The target is putative biofilm stress and motility protein A from Enterobacteriaceae.

Target sequence: MKSTTLLALVFFSTLSLSVQAAQQIDQEQAAQRQSVGVVSVSNQSGSLDDVVRALDSKATKAGASYFRIVSAGTPADSSHWRGSAEIYR

Starting nanobody, numbered sequentially rather than by an antibody scheme: QVQLQESGGGLVQAGGSLRLSCAASGSIVELPFMDWDRQAPGKQRELVATILLNGGTDYADSVKGRFTISRDNAKNTVYLQMNSLKPEDTAVYYCNAGKFEDYYSGRNYWGQGTQVTVSS

Computed backbone of the complex, before any changes:
């Protein structure tokens, strides 16, 4: 019998997956979900990817399962990013 | 094309209130967000408040509980009600909005700014 070890790994893996960051979704994916708020970041150094990670972190800390980026960019004459995301259950 | 015009700035004593308005030419109902930013002397411009098309809002920690953003889509206007003002709120306040859904270029429109000065 070759399957006993696999069952043990499945149990540990499922426990680990219960604590996850919020997932980025687009507008079509968000259409049927319940909005539970907005998160935003300001004065974010780095790239667009850093803004996305910062918004994800805020959505996760707020207890959201999903976030949809509404804006991301740099203010006039700034090298720093700002952005906002709607968050969902 | 969206053009933004801020008004309502001025000089006020600490603890006082001001209401900022931002009139948009064009329809703000179709814009996914409208924001207020501010820039104090010698500081980076910072996001103060944002409001989404569905009415969802967020605020900088420094203004939560004191400032309220709202929008009136019939008048193409966004407002910032500022209560319990502090000297550290002194800044030029800018309205901004995006016209397109591309999130890295969706904030193309800025007003010229309105000065808020809070004296101690």
């Amino acid at each position: 019998m070759k399957s006993t070890t696999l069952l043990a790994l499945v149990f540990f893996s499922t426990l680990s997956l219960s604590v996850q960051a919020a997932q980025q979704i687009d507008q079509e994916q968000a259409a049927q979900r319940q909005s539970v708020g907005v998160v935003s970041v300001s004065n974010q150094s780095g790239s667009l990817d850093d803004v996305v990670r910062a918004l994800d972190s805020k959505a996760t800390k707020a207890g959201a399962s999903y976030f949809r980026i509404v804006s991301a960019g740099t203010p006039a004459d700034s090298s720093h990013w700002r952005g906002s995301a709607e968050i969902y259950r | 094309q969206v053009q933004l015009q801020e008004s309502g700035g001025g000089l006020v004593q600490a603890g006082g209130s001001l209401r900022l308005s931002c009139a948009a030419s064009g329809s703000i109902v179709e814009l996914p967000f409208m924001d207020w930013d501010r820039q104090a002397p010698g500081k980076q411009r910072e996001l103060v408040a944002t409001i989404l098309l569905n009415g969802g809002t967020d605020y900088a920690d420094s203004v939560k509980g004191r400032f309220t953003i709202s929008r009136d889509n019939a008048k193409n206007t966004v407002y910032l009600q500022m209560n319990s003002l502090k000297p550290e709120d002194t800044a030029v306040y800018y309205c901004n909005a995006g016209k397109f859904e591309d999130y890295y270029s969706g904030r193309n429109y800025w007003g010229q700014g309105t000065q808020v000065t809070v004296s101690s």

Nothing here was measured: all structures and effects on binding are computed predictions.

Q: Round 1 makes the mutation Y103H in the binder's CDR3. The tyrosine rests on target I69, S71 and A72 and shares a backbone hydrogen bond with A72. What does histidine do here?

A: Predicted binding is about the same, and the starting design remains the running best. H103 only grazes target L48, I69 and A72, which suggests that a smaller ring with looser contacts is tolerated in this design.

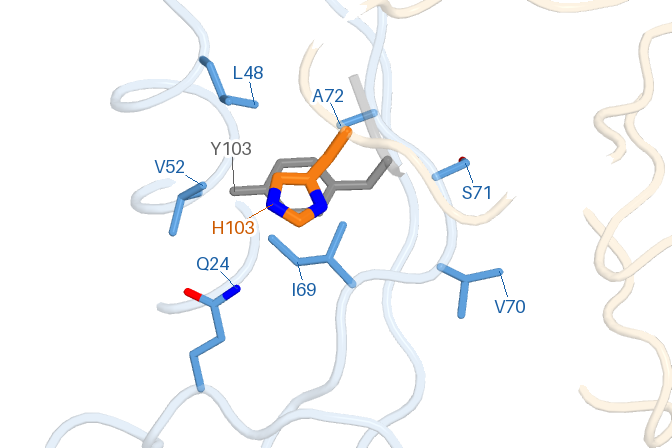
Y103H near target L48, I69, S71 and A72, with the old side chain gray, the new one orange and target residues blue. Each close-up shows one of several predicted models, with close polar atoms joined by dashes; only those that persist from model to model count as bonds in the text.

Q: Round 2 tries R107H in CDR3, where the arginine has no lasting contact with the target. How does binding respond?

A: It is predicted to be essentially unchanged, so the mutation is not kept. H107 also makes no lasting contact, and binder Y103 loses its packing against target S71 and A72 at no apparent cost.

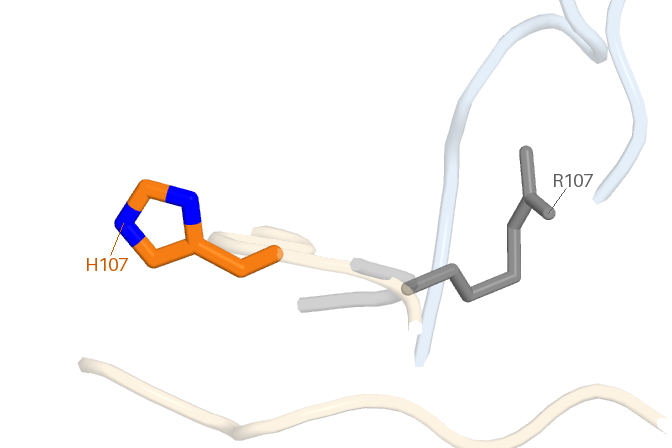
R107H, with the old binder laid onto the new pose and no target residue near enough to draw.

Q: Round 3 combines Y104S and R107T in CDR3. Y104 lies against target L48, while R107 has no steady partner. What follows?

A: The pair is predicted to improve binding, and both mutations enter the running best. Neither new residue holds a target contact, so the contacts do not explain the gain, and neither mutation can be credited alone.

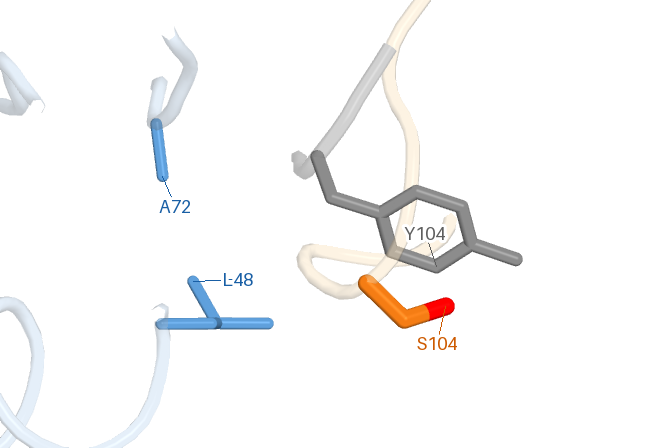
Y104S beside target L48 and A72.

Q: Round 4 makes P32N and D35G in CDR1. The proline brushes target V70, and the aspartate forms a salt bridge with target R82. What is the effect?

A: The variant is predicted to bind more weakly and is set aside. Neither new residue engages the target. Binder D37 and L47 gain packing on target R82 and S40, respectively, while binder L52 and D58 lose theirs on target V70 and S40. The missing salt bridge is a plausible cause, though replacing proline and adding glycine could also loosen the backbone.

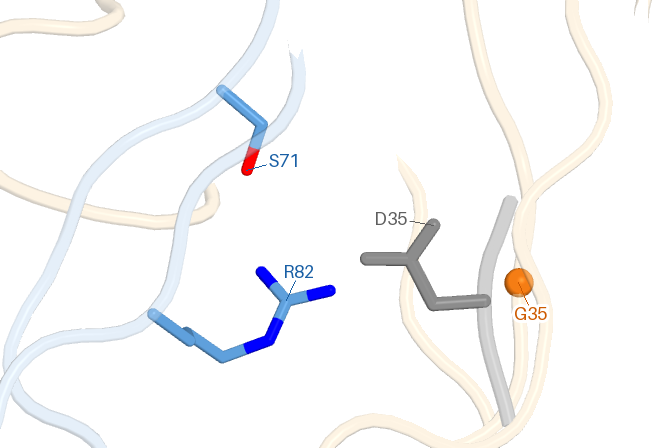
D35G beside target S71 and R82.

Q: Round 5 introduces L52N in CDR2. The leucine sits against target V38, V70 and E86. How does a polar side chain of similar size fare?

A: It is predicted to impair binding severely and is dropped. No reliable pose emerges, so new contacts cannot be assigned. Leucine probably covers the two target valines in a way that an amide, which needs hydrogen-bond partners, cannot.

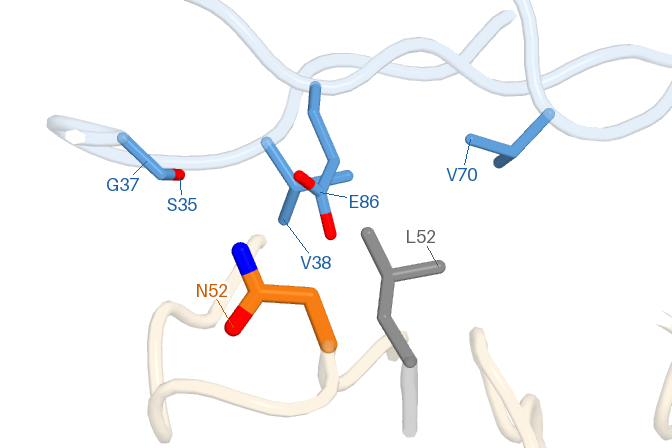
L52N among target V38, V70 and E86.

Q: Round 6 tests N96D at the base of CDR3, where the asparagine hydrogen-bonds to target R82. What does a negative charge do?

A: Much weaker binding is predicted, and N96 stays. D96 does form a salt bridge with target R82, and binder Q44 gains a hydrogen bond to target N43. However, binder D35 and D37 already pair with that arginine, so another carboxylate may cost more in repulsion and lost hydration than it returns.

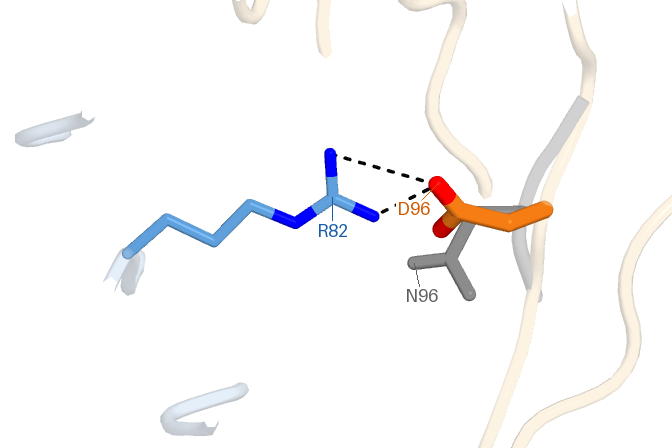
N96D next to target R82.

Q: Round 7 pairs F33Y in CDR1 with D58S in CDR2. F33 lies on target V70 and S71. D58 runs along target V38, V39 and S40, hydrogen-bonding to both the backbone and side chain of S40. What happens?

A: Together they are predicted to impair binding greatly, and neither is kept. Y33 retains the same partners, whereas S58 holds only the packing on target V38 and a hydrogen bond to S40. That points toward the serine, although this round does not separate the mutations.

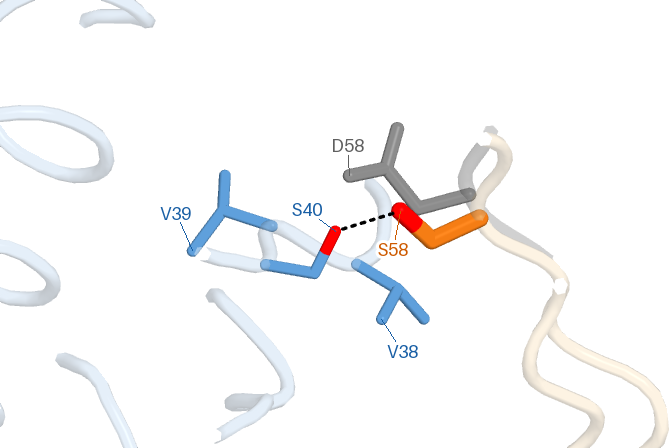
D58S along target V38, V39 and S40.

Q: Round 8 makes T57K in CDR2, where the threonine only skims target V38. What comes of a long, positive side chain?

A: The design is predicted to bind far more tightly and becomes the running best. K57 itself still only skims V38, but binder L47 gains a backbone-to-backbone hydrogen bond with target S42 and packs against target S42 and R82. The lysine may act indirectly, helping the framework settle onto the target, though the contacts do not show how.

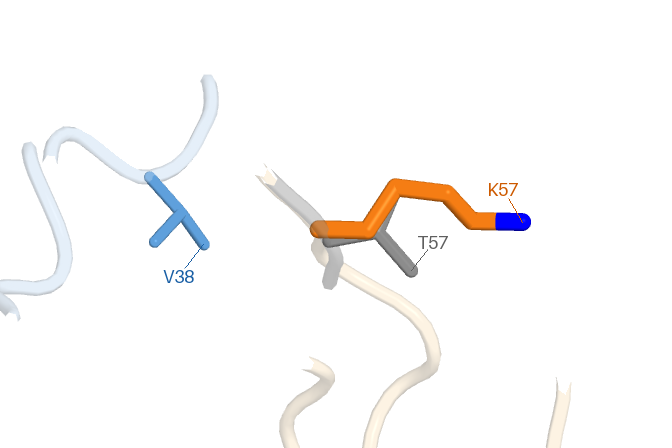
T57K next to target V38.

Q: Round 9 combines L52E and Y103H. In the running best, L52 contacts target V38, V70 and E86, while Y103 hydrogen-bonds to target Q24 and leans on target L48 and I69. How does the pair do?

A: Binding is predicted to be far weaker, with no dependable pose, and both are discarded. Glutamate is the likelier culprit, since it would put a negative charge beside the target's valines and E86. Y103H alone was neutral, albeit in an earlier design.

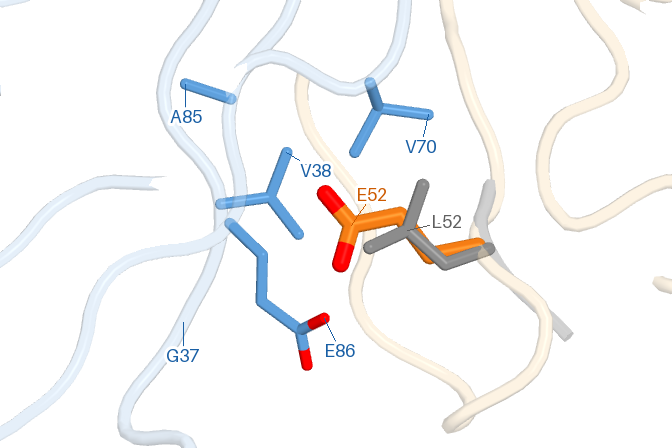
L52E laid onto the earlier design's pose, near target V38, V70 and E86.

Q: Round 10 tries F100I in CDR3. The phenylalanine makes only glancing contact with target V70. What does a branched aliphatic residue change?

A: The mutation is predicted to impair binding sharply, so F100 stays. I100 packs against target V70 and S71, but binder L47 loses its packing and backbone-to-backbone hydrogen bond with target S42. A closer local fit seems to come at the expense of the framework's seating.

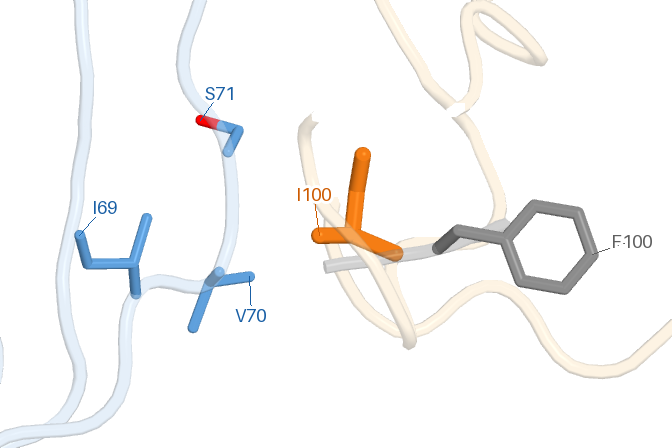
F100I near target I69, V70 and S71.

Q: Round 11 makes Y103M, replacing the tyrosine that reaches target Q24, L48 and I69. What is the result?

A: This variant is predicted to bind much more weakly and is not carried forward. M103 finds no stable contact, and binder L47 loses the contacts it gained in round 8. Since histidine was tolerated earlier, a flat ring may position this loop better than a flexible chain does.

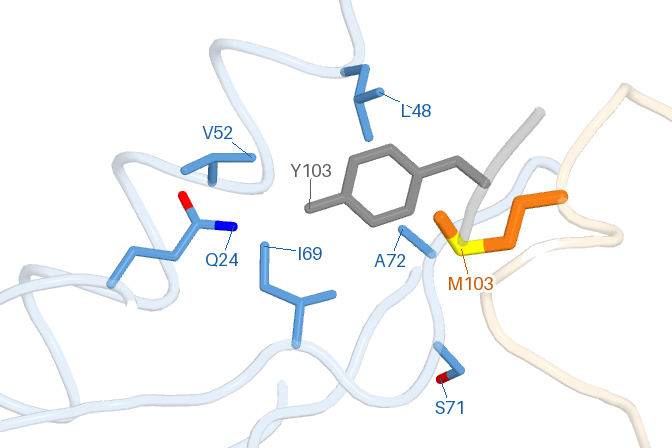
Y103M near target Q24, L48 and I69.

Q: Round 12 joins F33L with L52S. Both original residues touch target V70, with F33 also on target S71 and L52 on target V38 and E86. How do smaller side chains fare?

A: They are predicted to impair binding heavily, leaving the running best unchanged. L33 contacts target V70 and S84, and S52 trades the leucine's packing for a hydrogen bond to E86. Binder Q44 and R45 come off target H80 and P75, and binder L47 loses its backbone-to-backbone bond with target S42. Thinner hydrophobic cover around V70 may be responsible, with each mutation's share unknown.

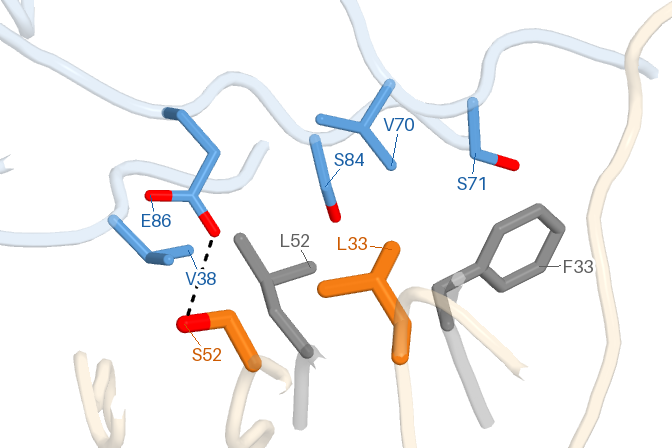
F33L and L52S among target V38, V70, S71, S84 and E86.

Q: Round 13 makes N54T in CDR2 and F100W in CDR3. N54 hydrogen-bonds to target E86, and F100 lightly touches target V70. What happens to binding?

A: It is predicted to be far weaker, and the pair is dropped. T54 keeps a hydrogen bond to E86 and adds packing there, while W100 lies against target I69 and V70. These added contacts do not explain the loss, and either mutation could be responsible.

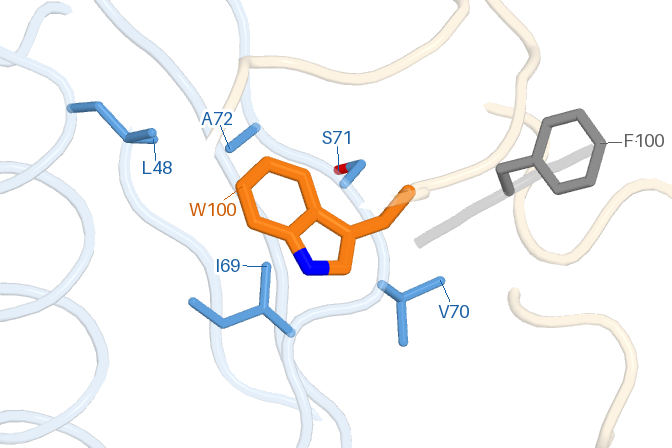
F100W near target L48, I69, V70, S71 and A72.

Q: Round 14 tests Y59W in CDR2, where the tyrosine just reaches target S40. What does a larger ring do?

A: Tryptophan is predicted to impair binding, so Y59 remains. W59 touches S40 just as lightly, and the contacts offer no explanation.

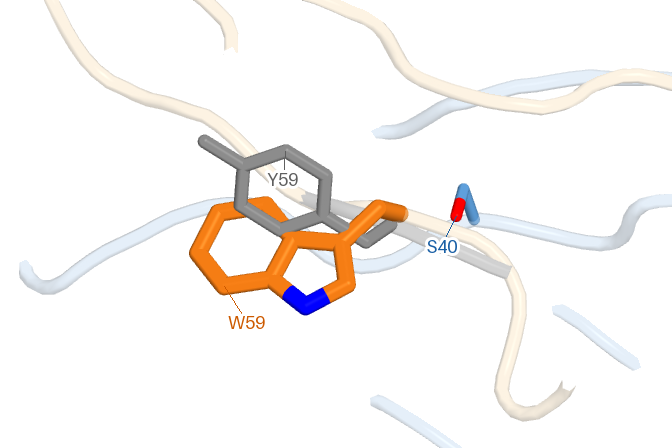
Y59W beside target S40.

Q: Round 15 tries F33L alone, replacing the ring that rests on target V70 and S71. How does it compare with the running best?

A: The variant is predicted to bind far more weakly and is set aside. L33 keeps both partners, but the pose shifts. Binder D35 and F100 gain packing on target R82 and A72, respectively, while binder L47 loses its hydrogen bonds and packing with target S42. The ring's shape probably helps set the orientation of the whole nanobody.

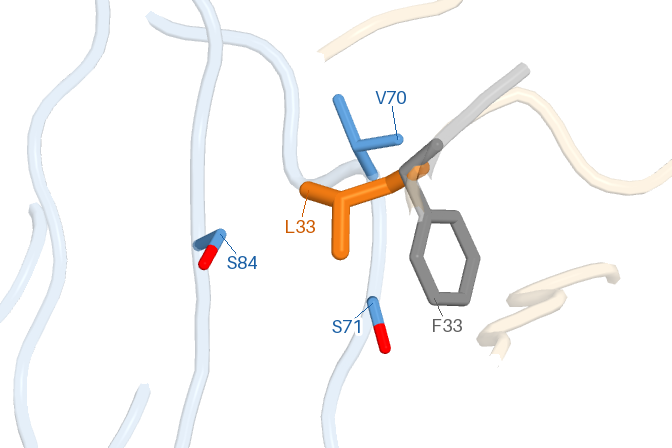
F33L near target V70, S71 and S84.

Q: Round 16 makes D58E. The aspartate lies along target V38, V39 and S40 and hydrogen-bonds to S40. What if the charge stays but the side chain lengthens?

A: This is predicted to impair binding severely, and D58 is retained. The variant cannot be placed on the target with confidence. The extra methylene may push the carboxylate beyond its hydrogen-bonding position at S40.

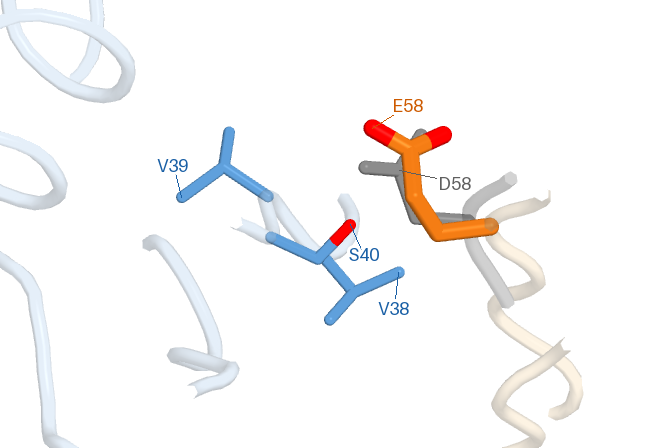
D58E along target V38, V39 and S40.

Q: Round 17 tries D58N at the same aspartate, which faces target V38, V39 and S40. What if the size stays but the charge goes?

A: Far weaker binding is predicted, again without a trustworthy pose, and the mutation is not kept. Asparagine swaps an accepting oxygen for a donating amide nitrogen. Taken with the glutamate and serine variants, this suggests that the site needs both aspartate's reach and its carboxylate.

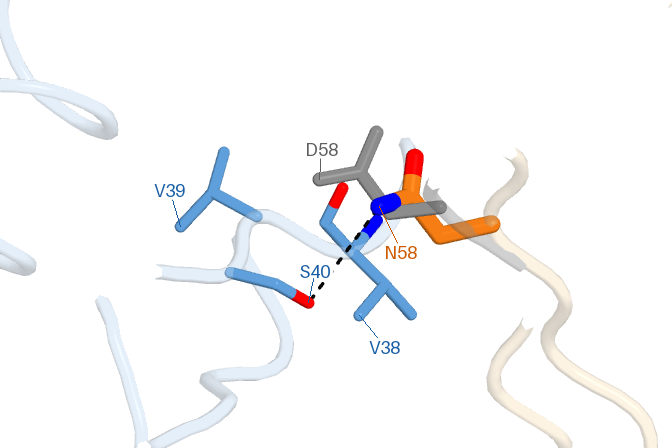
D58N along target V38, V39 and S40.

The overall best is the round 8 design, which carries T57K, Y104S and R107T and is predicted to bind far more tightly than the starting nanobody.

Final sequence: QVQLQESGGGLVQAGGSLRLSCAASGSIVELPFMDWDRQAPGKQRELVATILLNGGKDYADSVKGRFTISRDNAKNTVYLQMNSLKPEDTAVYYCNAGKFEDYSSGTNYWGQGTQVTVSS

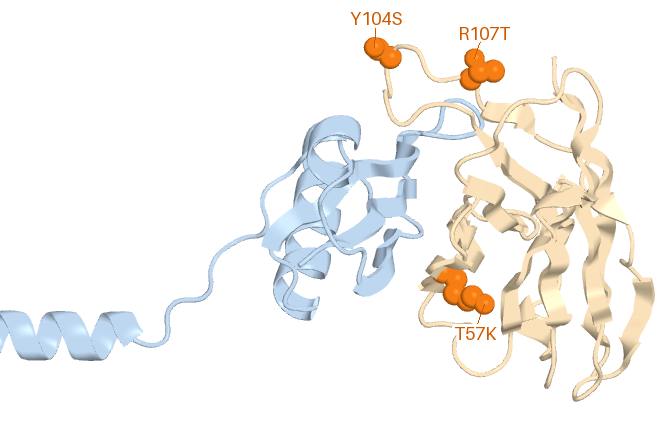
The final complex, with the target pale blue, the binder pale orange and the side chains from T57K, Y104S and R107T as orange spheres.

The predictions favor a binder that covers the target's strands around V38, V70 and S71 with phenylalanine at position 33 and leucine at 52, and that meets target S40 with aspartate at 58. Polar contacts surround this patch in the model: binder D35 and D37 pair with target R82, binder E101 with target R68, and binder N54 with target E86. Binder position 103 appears to suit a ring, with tyrosine reaching target Q24, L48 and I69.

The modelled interface also uses the framework. Binder R45 and W110 rest on target P75, and binder L47 makes backbone hydrogen bonds to target S42, a contact that erodes in several variants predicted to bind more weakly. Lysine at binder position 57 is favored, as are serine at 104 and threonine at 107 together, although they have little or no direct contact.

The predictions argue against polar residues at binder position 52, leucine at 33, even conservative replacements at 58, and an extra acid at 96. They also favor keeping binder Y59 and F100, since neither a larger side chain nor more local contact reliably brings tighter predicted binding.